Edits to a minibinder against an Acinetobacter surface-adhesin E family protein

The target is a surface-adhesin E family protein from Acinetobacter, or possibly one domain of it.

Target sequence: MKILLFSLGLMSISTVTVAQTVTVAQEWQLIAEDAYHQISLNTQTVASIQREEQNLLKVWTNWQVYTEQGPQDQLRGDFTMVMYYINCQSQTIAESSRTSYFANGLQRSSKASTWHDLRPVAENSLAAQIIKIACQAQQMN

Starting binder sequence: SKKTKEEQEQELMQEMYKLYSEILKKEGDPELAKKYIMNFHYKVSDMSIEEKKKALEELKKELA

This is the structural model for those sequences.
Amino acid sequence: MKILLFSLGLMSISTVTVAQTVTVAQEWQLIAEDAYHQISLNTQTVASIQREEQNLLKVWTNWQVYTEQGPQDQLRGDFTMVMYYINCQSQTIAESSRTSYFANGLQRSSKASTWHDLRPVAENSLAAQIIKIACQAQQMN
Amino acid sequence: SKKTKEEQEQELMQEMYKLYSEILKKEGDPELAKKYIMNFHYKVSDMSIEEKKKALEELKKELA
Repeated sequence: MKILLFSLGLMSISTVTVAQTVTVAQEWQLIAEDAYHQISLNTQTVASIQREEQNLLKVWTNWQVYTEQGPQDQLRGDFTMVMYYINCQSQTIAESSRTSYFANGLQRSSKASTWHDLRPVAENSLAAQIIKIACQAQQMN
Repeated sequence: SKKTKEEQEQELMQEMYKLYSEILKKEGDPELAKKYIMNFHYKVSDMSIEEKKKALEELKKELA
């Protein structure tokens, strides 16, 4: 009796540790690639806000350089946090802020706009995919 | 003496960079360490400087 419980306890502890690590790693979902970046989105960052009598979403994306060299002197592993506002009804989007980091976590640059001009997007574009994923995440919350 | 908002933001970024180094040492995985930075970035984006400093101290205690 005691010997069998001893073995089962070890298996349970190991399984829980692996599951917790995988969950943290999957918070940021890879959704696309372009010529220089792997683009990830975290659906937990999607939030509703009311602005100028519009119901908008905020959504965060991460753009990580996977090539040896990227645009604007970026190198492999450098990453940028980009926040968008999205109107799901009109299917429009605007970039609100952009903060770039070196691969080691040191901030390289940051800018934010106080003015947002939400624009429609091309069908089957990366922006269209961001809108789709963000608006689907809102419906599930 | 009064620091500007910009100087306060720079000090916060320096503290976050130090925290990244501590996370990397503990986790041993730079991609996971980046995710802590990414999560912190979005969570504090609407906070005041004082609220960001408090959140950073709480994260440091969590990782200690």

All structures and changes in binding are computed predictions, not measurements.

1. K34Y/I37W, both in the binder's second helix, is predicted to destabilize the complex greatly. In the starting design, the first baseline, K34 hydrogen-bonds to the backbone of target G77 and lies against F79 and A103, while I37 contacts target F79 and Y101. The mutant cannot be placed reliably, so crowding by the two large rings is only a possible cause.

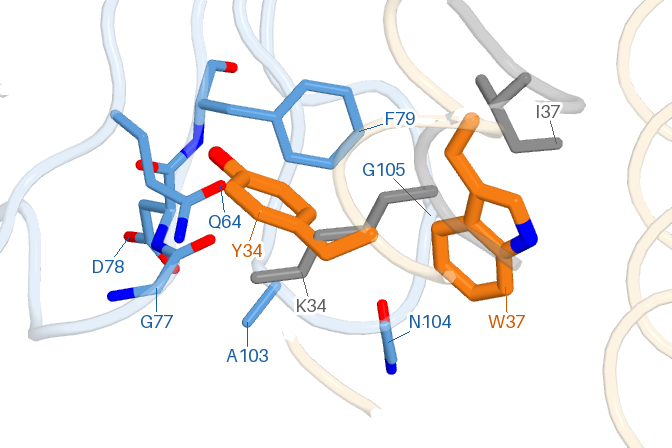
K34Y/I37W laid onto the baseline pose near target G77, F79 and A103, with old side chains gray, new ones orange and target residues blue. Each close-up shows one of several predicted models, with close polar atoms joined by dashes; the description keeps to bonds found in a majority of the models.

2. K34F/S45E is much less likely to bind, by the model. Phenylalanine cannot donate the lysine's hydrogen bond to target G77, and glutamate adds a charge where S45, late in helix 2, rests against target W60. Either could be costly, but the pose is too uncertain to tell.

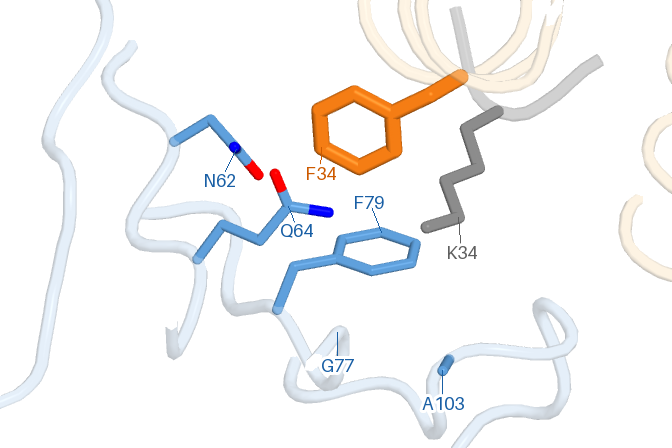
K34F with target Q64, G77, F79 and A103.

3. With I37F/Y42V, in helix 2, predicted affinity increases. F37 keeps the contacts with target F79 and Y101, now ring against ring. The smaller V42 retains target T45 and W60 and adds W28. Binder K34 also takes over from E31 in hydrogen bonding to target Q64, though the K34 contact with target A103 and the M38 contact with target F79 lapse. Both edits plausibly fit the aromatic surface better, and they are carried forward together as the new baseline.

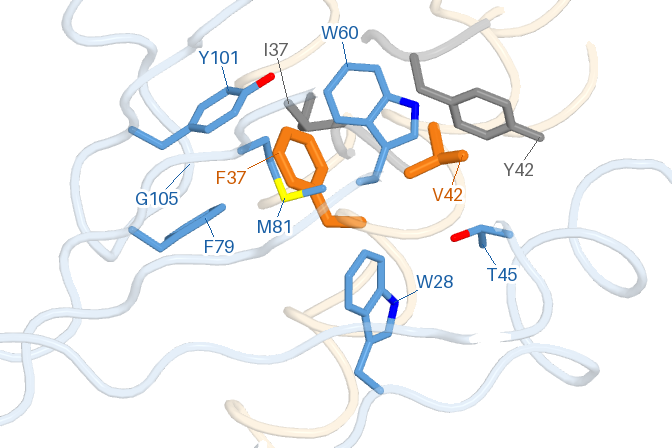
I37F/Y42V among target W28, T45, W60, F79 and Y101.

4. M13T/V42W is predicted to bind far more weakly. In helix 1, the short T13 loses methionine's contact with target Q107, and in helix 2, W42 keeps target T45 and W60 but not W28. The binder shifts, pulling its Y17 and Y20 out of contacts with the target's A103–Q107 loop. Tryptophan may be too bulky here, although M13T could also be responsible.

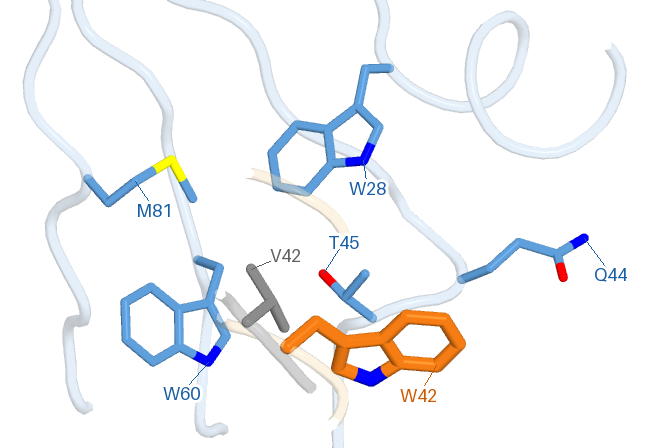
V42W beside target W28, T45 and W60.

5. M13Y/L59F leaves predicted affinity about the same, and the baseline stays. The pose moves, but Y13 still lies against target Q107, suggesting that a ring can stand in for methionine. Binder position 59, in helix 3, has no lasting target contact with either side chain.

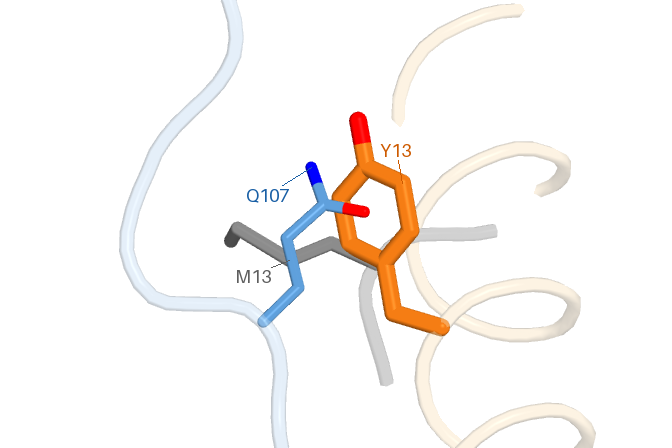
M13Y next to target Q107.

6. Y17E/F37L is predicted to destabilize the complex. In helix 1, Y17 covers target N104 and L106, whereas E17 reaches only L106. L37 keeps target Y101 but trades F79 for G105, and binder K34 gives up its bond to target Q64 while regaining A103. The broad faces of the two rings probably cover this region better.

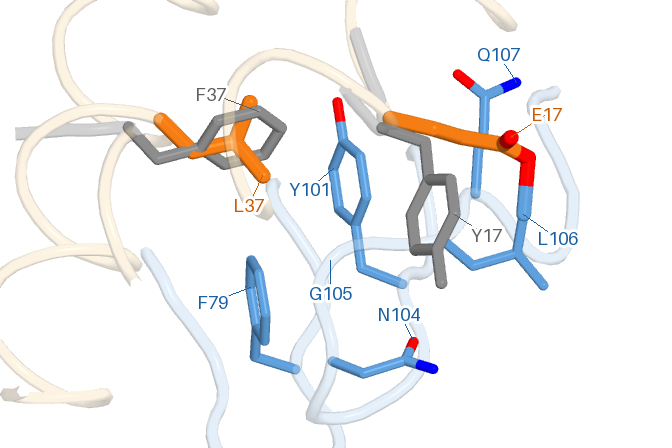
Y17E/F37L with target F79, Y101, N104, G105 and L106.

7. For S48T/L59H, predicted affinity decreases. Neither binder site, one in the loop after helix 2 and one in helix 3, holds a contact with the target before or after. Yet helix 1 rearranges: its Q10 and Q14 replace M13 and Y17 against target Q107 and L106, and Y20 loses its hydrogen bond to the backbone of target A103. The effect seems indirect, perhaps acting through the binder's own fold.

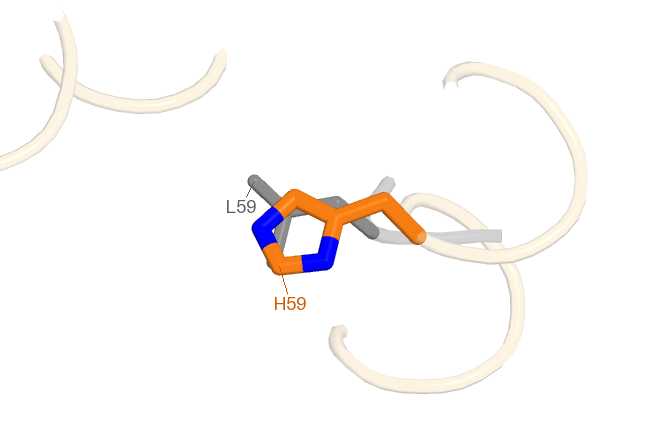
L59H, with the old binder laid onto the new pose and no target residue close enough to draw.

8. N39D/D46M is about as likely to bind as the baseline, by the model, and is not kept. D39, in helix 2, preserves the hydrogen bond to target W28 and adds contacts with F6 and Q26. In the following loop, M46 exchanges a salt bridge with target K58 for contact with A47. The binder adopts a different pose, so this says little about the bridge's value in the original one.

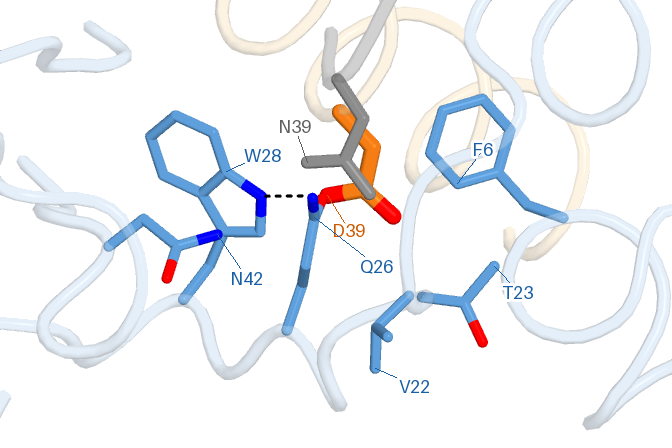
N39D near target F6, Q26 and W28.

9. N39I/E62K is predicted to bind about as tightly as the baseline, which stands. I39 cannot hydrogen-bond to target W28 but nestles against it, V24 and A25. Binder position 62, in helix 3, moves from target T17 to L8. In the shifted pose, the backbone of binder K35 bonds to W28, which may help make up for the asparagine.

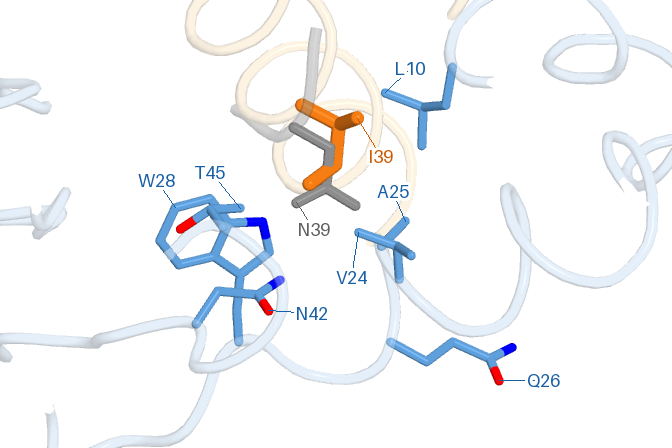
N39I with target V24, A25 and W28.

10. K34T/D46Q sharply lowers predicted affinity. T34 still touches target F79 but loses the hydrogen bonds to Q64 and G77, probably because it is too short. The neutral Q46 gives up the salt bridge with target K58 and finds no other partner. The binder shifts, apparently loosened at both ends of helix 2.

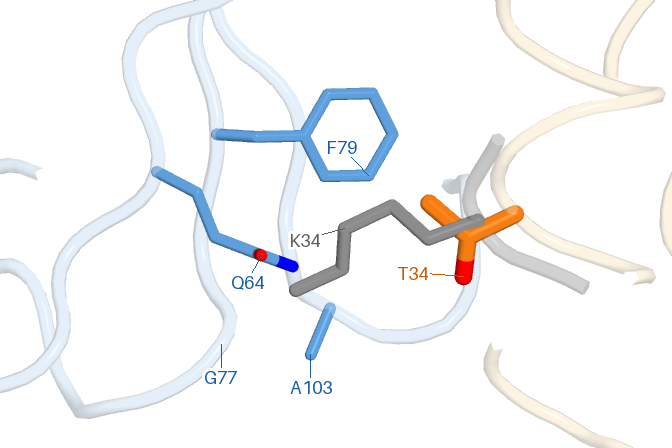
K34T with target Q64, G77 and F79.

11. D46E/E62A is predicted to bind more weakly. E46 keeps the negative charge but only grazes target K58, and A62 loses contact with target T17. The extra methylene may misplace the carboxylate, though the pose also moves and the edits cannot be separated.

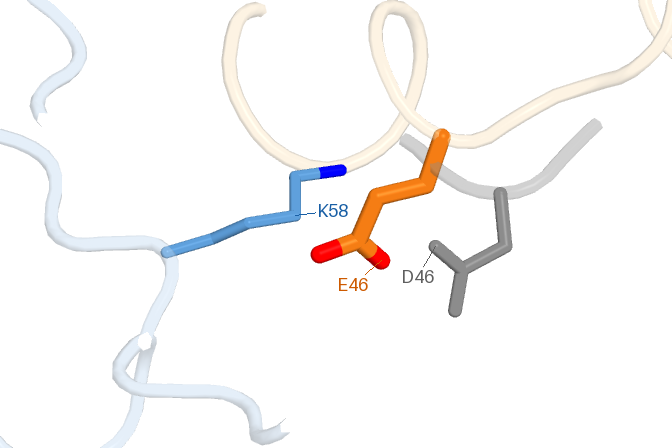
D46E and target K58, with the old binder laid onto the new pose.

12. By the model, M13L/E62T is less likely to bind. In a displaced pose, L13 hardly meets target Q107, and T62 leaves target T17 for faint contact with L10 and M11. Leucine, like threonine, may lack the reach of methionine or tyrosine at binder position 13.

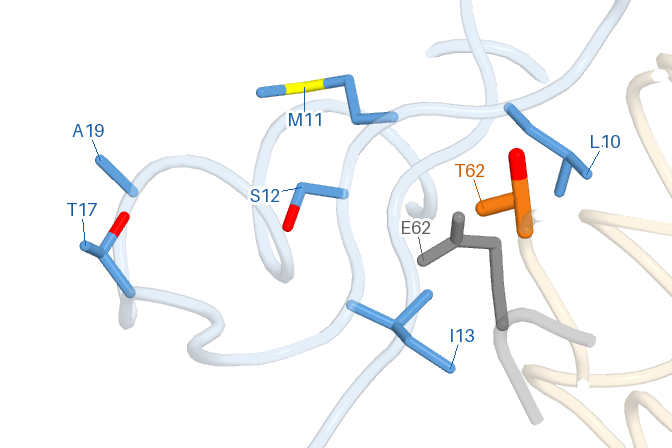
E62T near target L10, M11 and T17.

13. With K34Q/F40M, predicted affinity falls. Q34 keeps the hydrogen bond to target Q64 and the contact with F79, but not the bond to G77. Binder position 40, in helix 2, stays clear of the target. Helix 1 slips much as in mutant 7, with Y17 replacing Y20 as the partner of target A103. Glutamine appears to do only part of the lysine's job, although F40M may also disturb the fold.

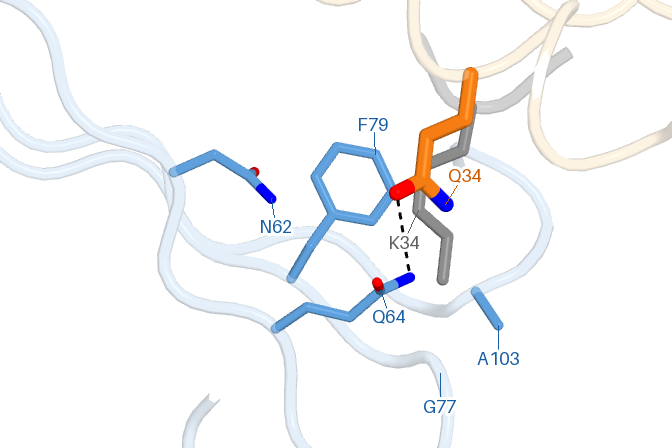
K34Q with target Q64, G77 and F79.

14. K35P/E62A is predicted to destabilize the complex. Binder position 35, in helix 2, moves from target W28 to V24 and A25, while A62 leaves target T17 and merely brushes I13 and S14. Binder L32 and Y36 gain contacts with target T21 and V24, but the shift breaks the bond from binder Y20 to target A103. Proline lacks a backbone NH and may distort the helix.

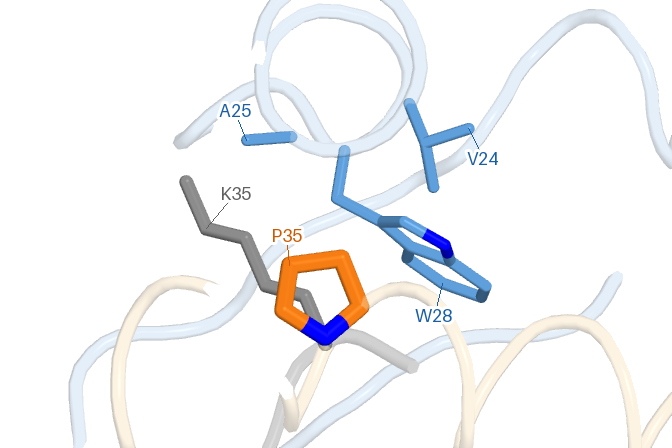
K35P beside target V24, A25 and W28.

15. Y17H/H41M is far less likely to bind, by the model. H17 keeps target N104 and L106 and adds a hydrogen bond to the L106 backbone. In helix 2, H41 sits among target W60, M81, T99 and Y101 and hydrogen-bonds to Y101, while M41 retains only a slight touch on Y101. As the pose shifts, binder K34 also loses its bond to target G77. The contacts point to H41M as the likelier cause, since methionine lacks both the flat ring and its polar nitrogens.

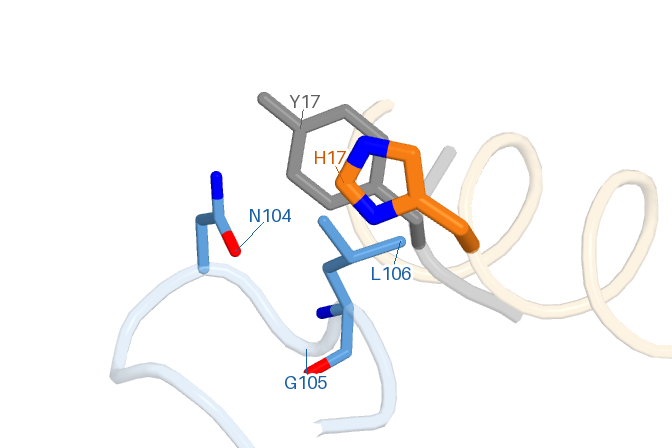
Y17H against target N104, G105 and L106.

16. Y20F/F37N is predicted to bind much more weakly. In helix 1, F20 lacks the hydroxyl for bonding to target A103, and it leaves N104 and G105 for A19, V22 and T23. The small, polar N37 scarcely touches target F79 and Y101. The binder shifts, and its M13 and Y17 also leave the target loop, suggesting that the edits remove anchors for both helices.

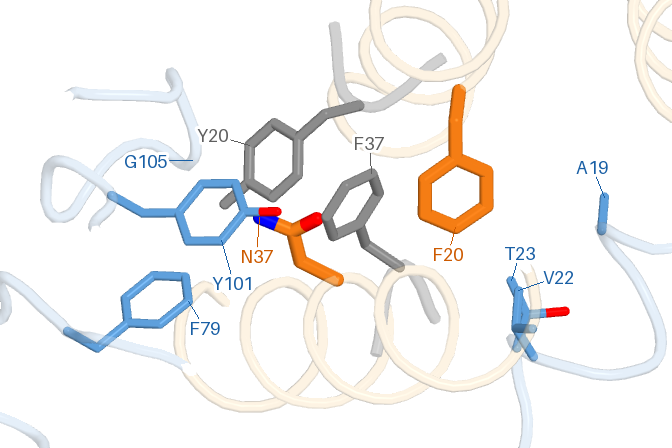
Y20F/F37N with target A19, V22, T23, F79 and Y101, the old binder laid onto the new pose.

17. K35L/Y36H, in helix 2, is predicted to stabilize the complex. L35 keeps the contact with target W28 and adds V24, while H36 trades tyrosine's contact with target T23 for a light touch on V24. Binder N39 gains a hydrogen bond to target E27. Leucine plausibly suits this nonpolar patch better than lysine, though neither edit is tested alone. Both enter the baseline.

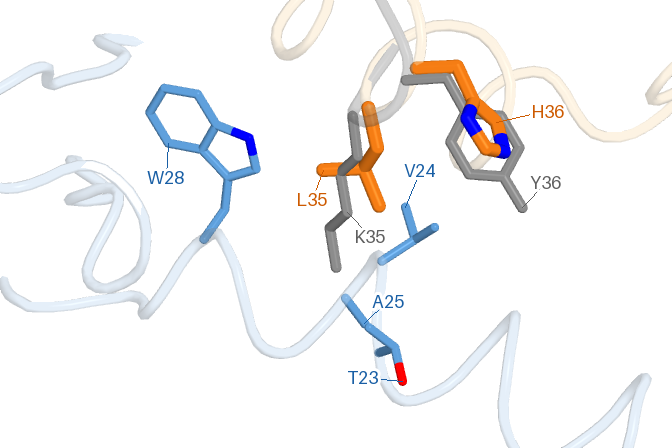
K35L/Y36H with target T23, V24, A25 and W28.

18. With M16F/Y20F, both in helix 1, predicted affinity decreases greatly. F16 loses methionine's marginal contact with target Y101, and F20 loses the bond to target A103 along with N104 and G105. In the shifted pose, binder L35 slides from target V24 to A25, and binder N39 releases target E27. Both mutants carrying Y20F fare much worse, which suggests, without isolating it, that the hydroxyl matters.

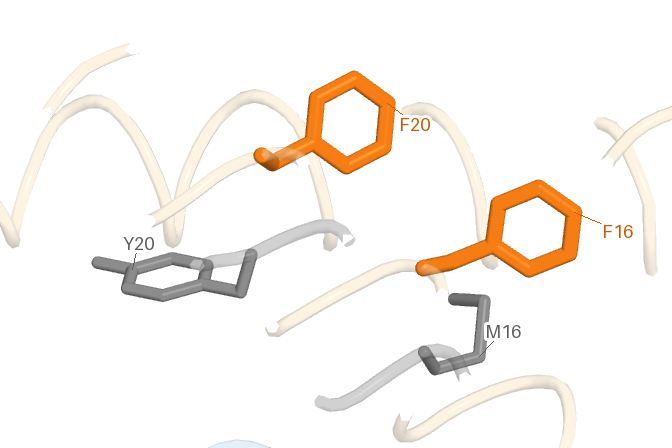
M16F/Y20F, with the old binder laid onto the new pose and no target residue close enough to draw.

The best design is mutant 17, which carries K35L/Y36H/I37F/Y42V. It is predicted to bind far more tightly than the starting design, and its interface is modelled with confidence.

Final binder sequence: SKKTKEEQEQELMQEMYKLYSEILKKEGDPELAKLHFMNFHVKVSDMSIEEKKKALEELKKELA

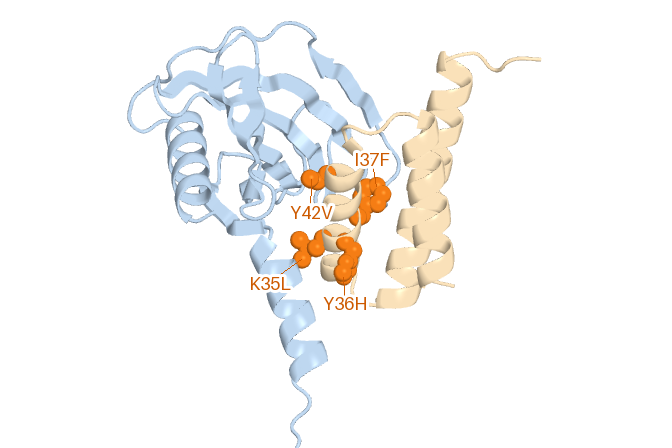
The final complex, with the target pale blue, the binder pale orange and side chains that differ from the start as orange spheres.

The predictions favor a binder that lays helix 2 across the target's aromatic-rich strands. It carries an aromatic F37 against target F79 and Y101, a flexible, nonpolar M38 among target W28, N62, F79 and M81, and a hydrogen-bonding H41 between target W60 and Y101. A compact V42 fits target W28, T45 and W60, and a hydrophobic L35 covers target V24 and W28.

Around this core, the favored polar groups are a long K34 reaching target Q64 and G77, N39 bonding to target E27 and W28, and D46 pairing with target K58. Position 39 appears the most tolerant of these. Helix 1 holds the target's A103–Q107 loop through tyrosines at 17 and 20 and a long side chain at 13.

The predictions disfavor replacing binder K34 or H41, removing the Y20 hydroxyl, shortening residue 13, and placing proline at 35, leucine or asparagine at 37, or tryptophan at 37 or 42. Even edits away from the interface can unsettle helix 1. Because every edit is tested in a pair, these preferences remain inferences.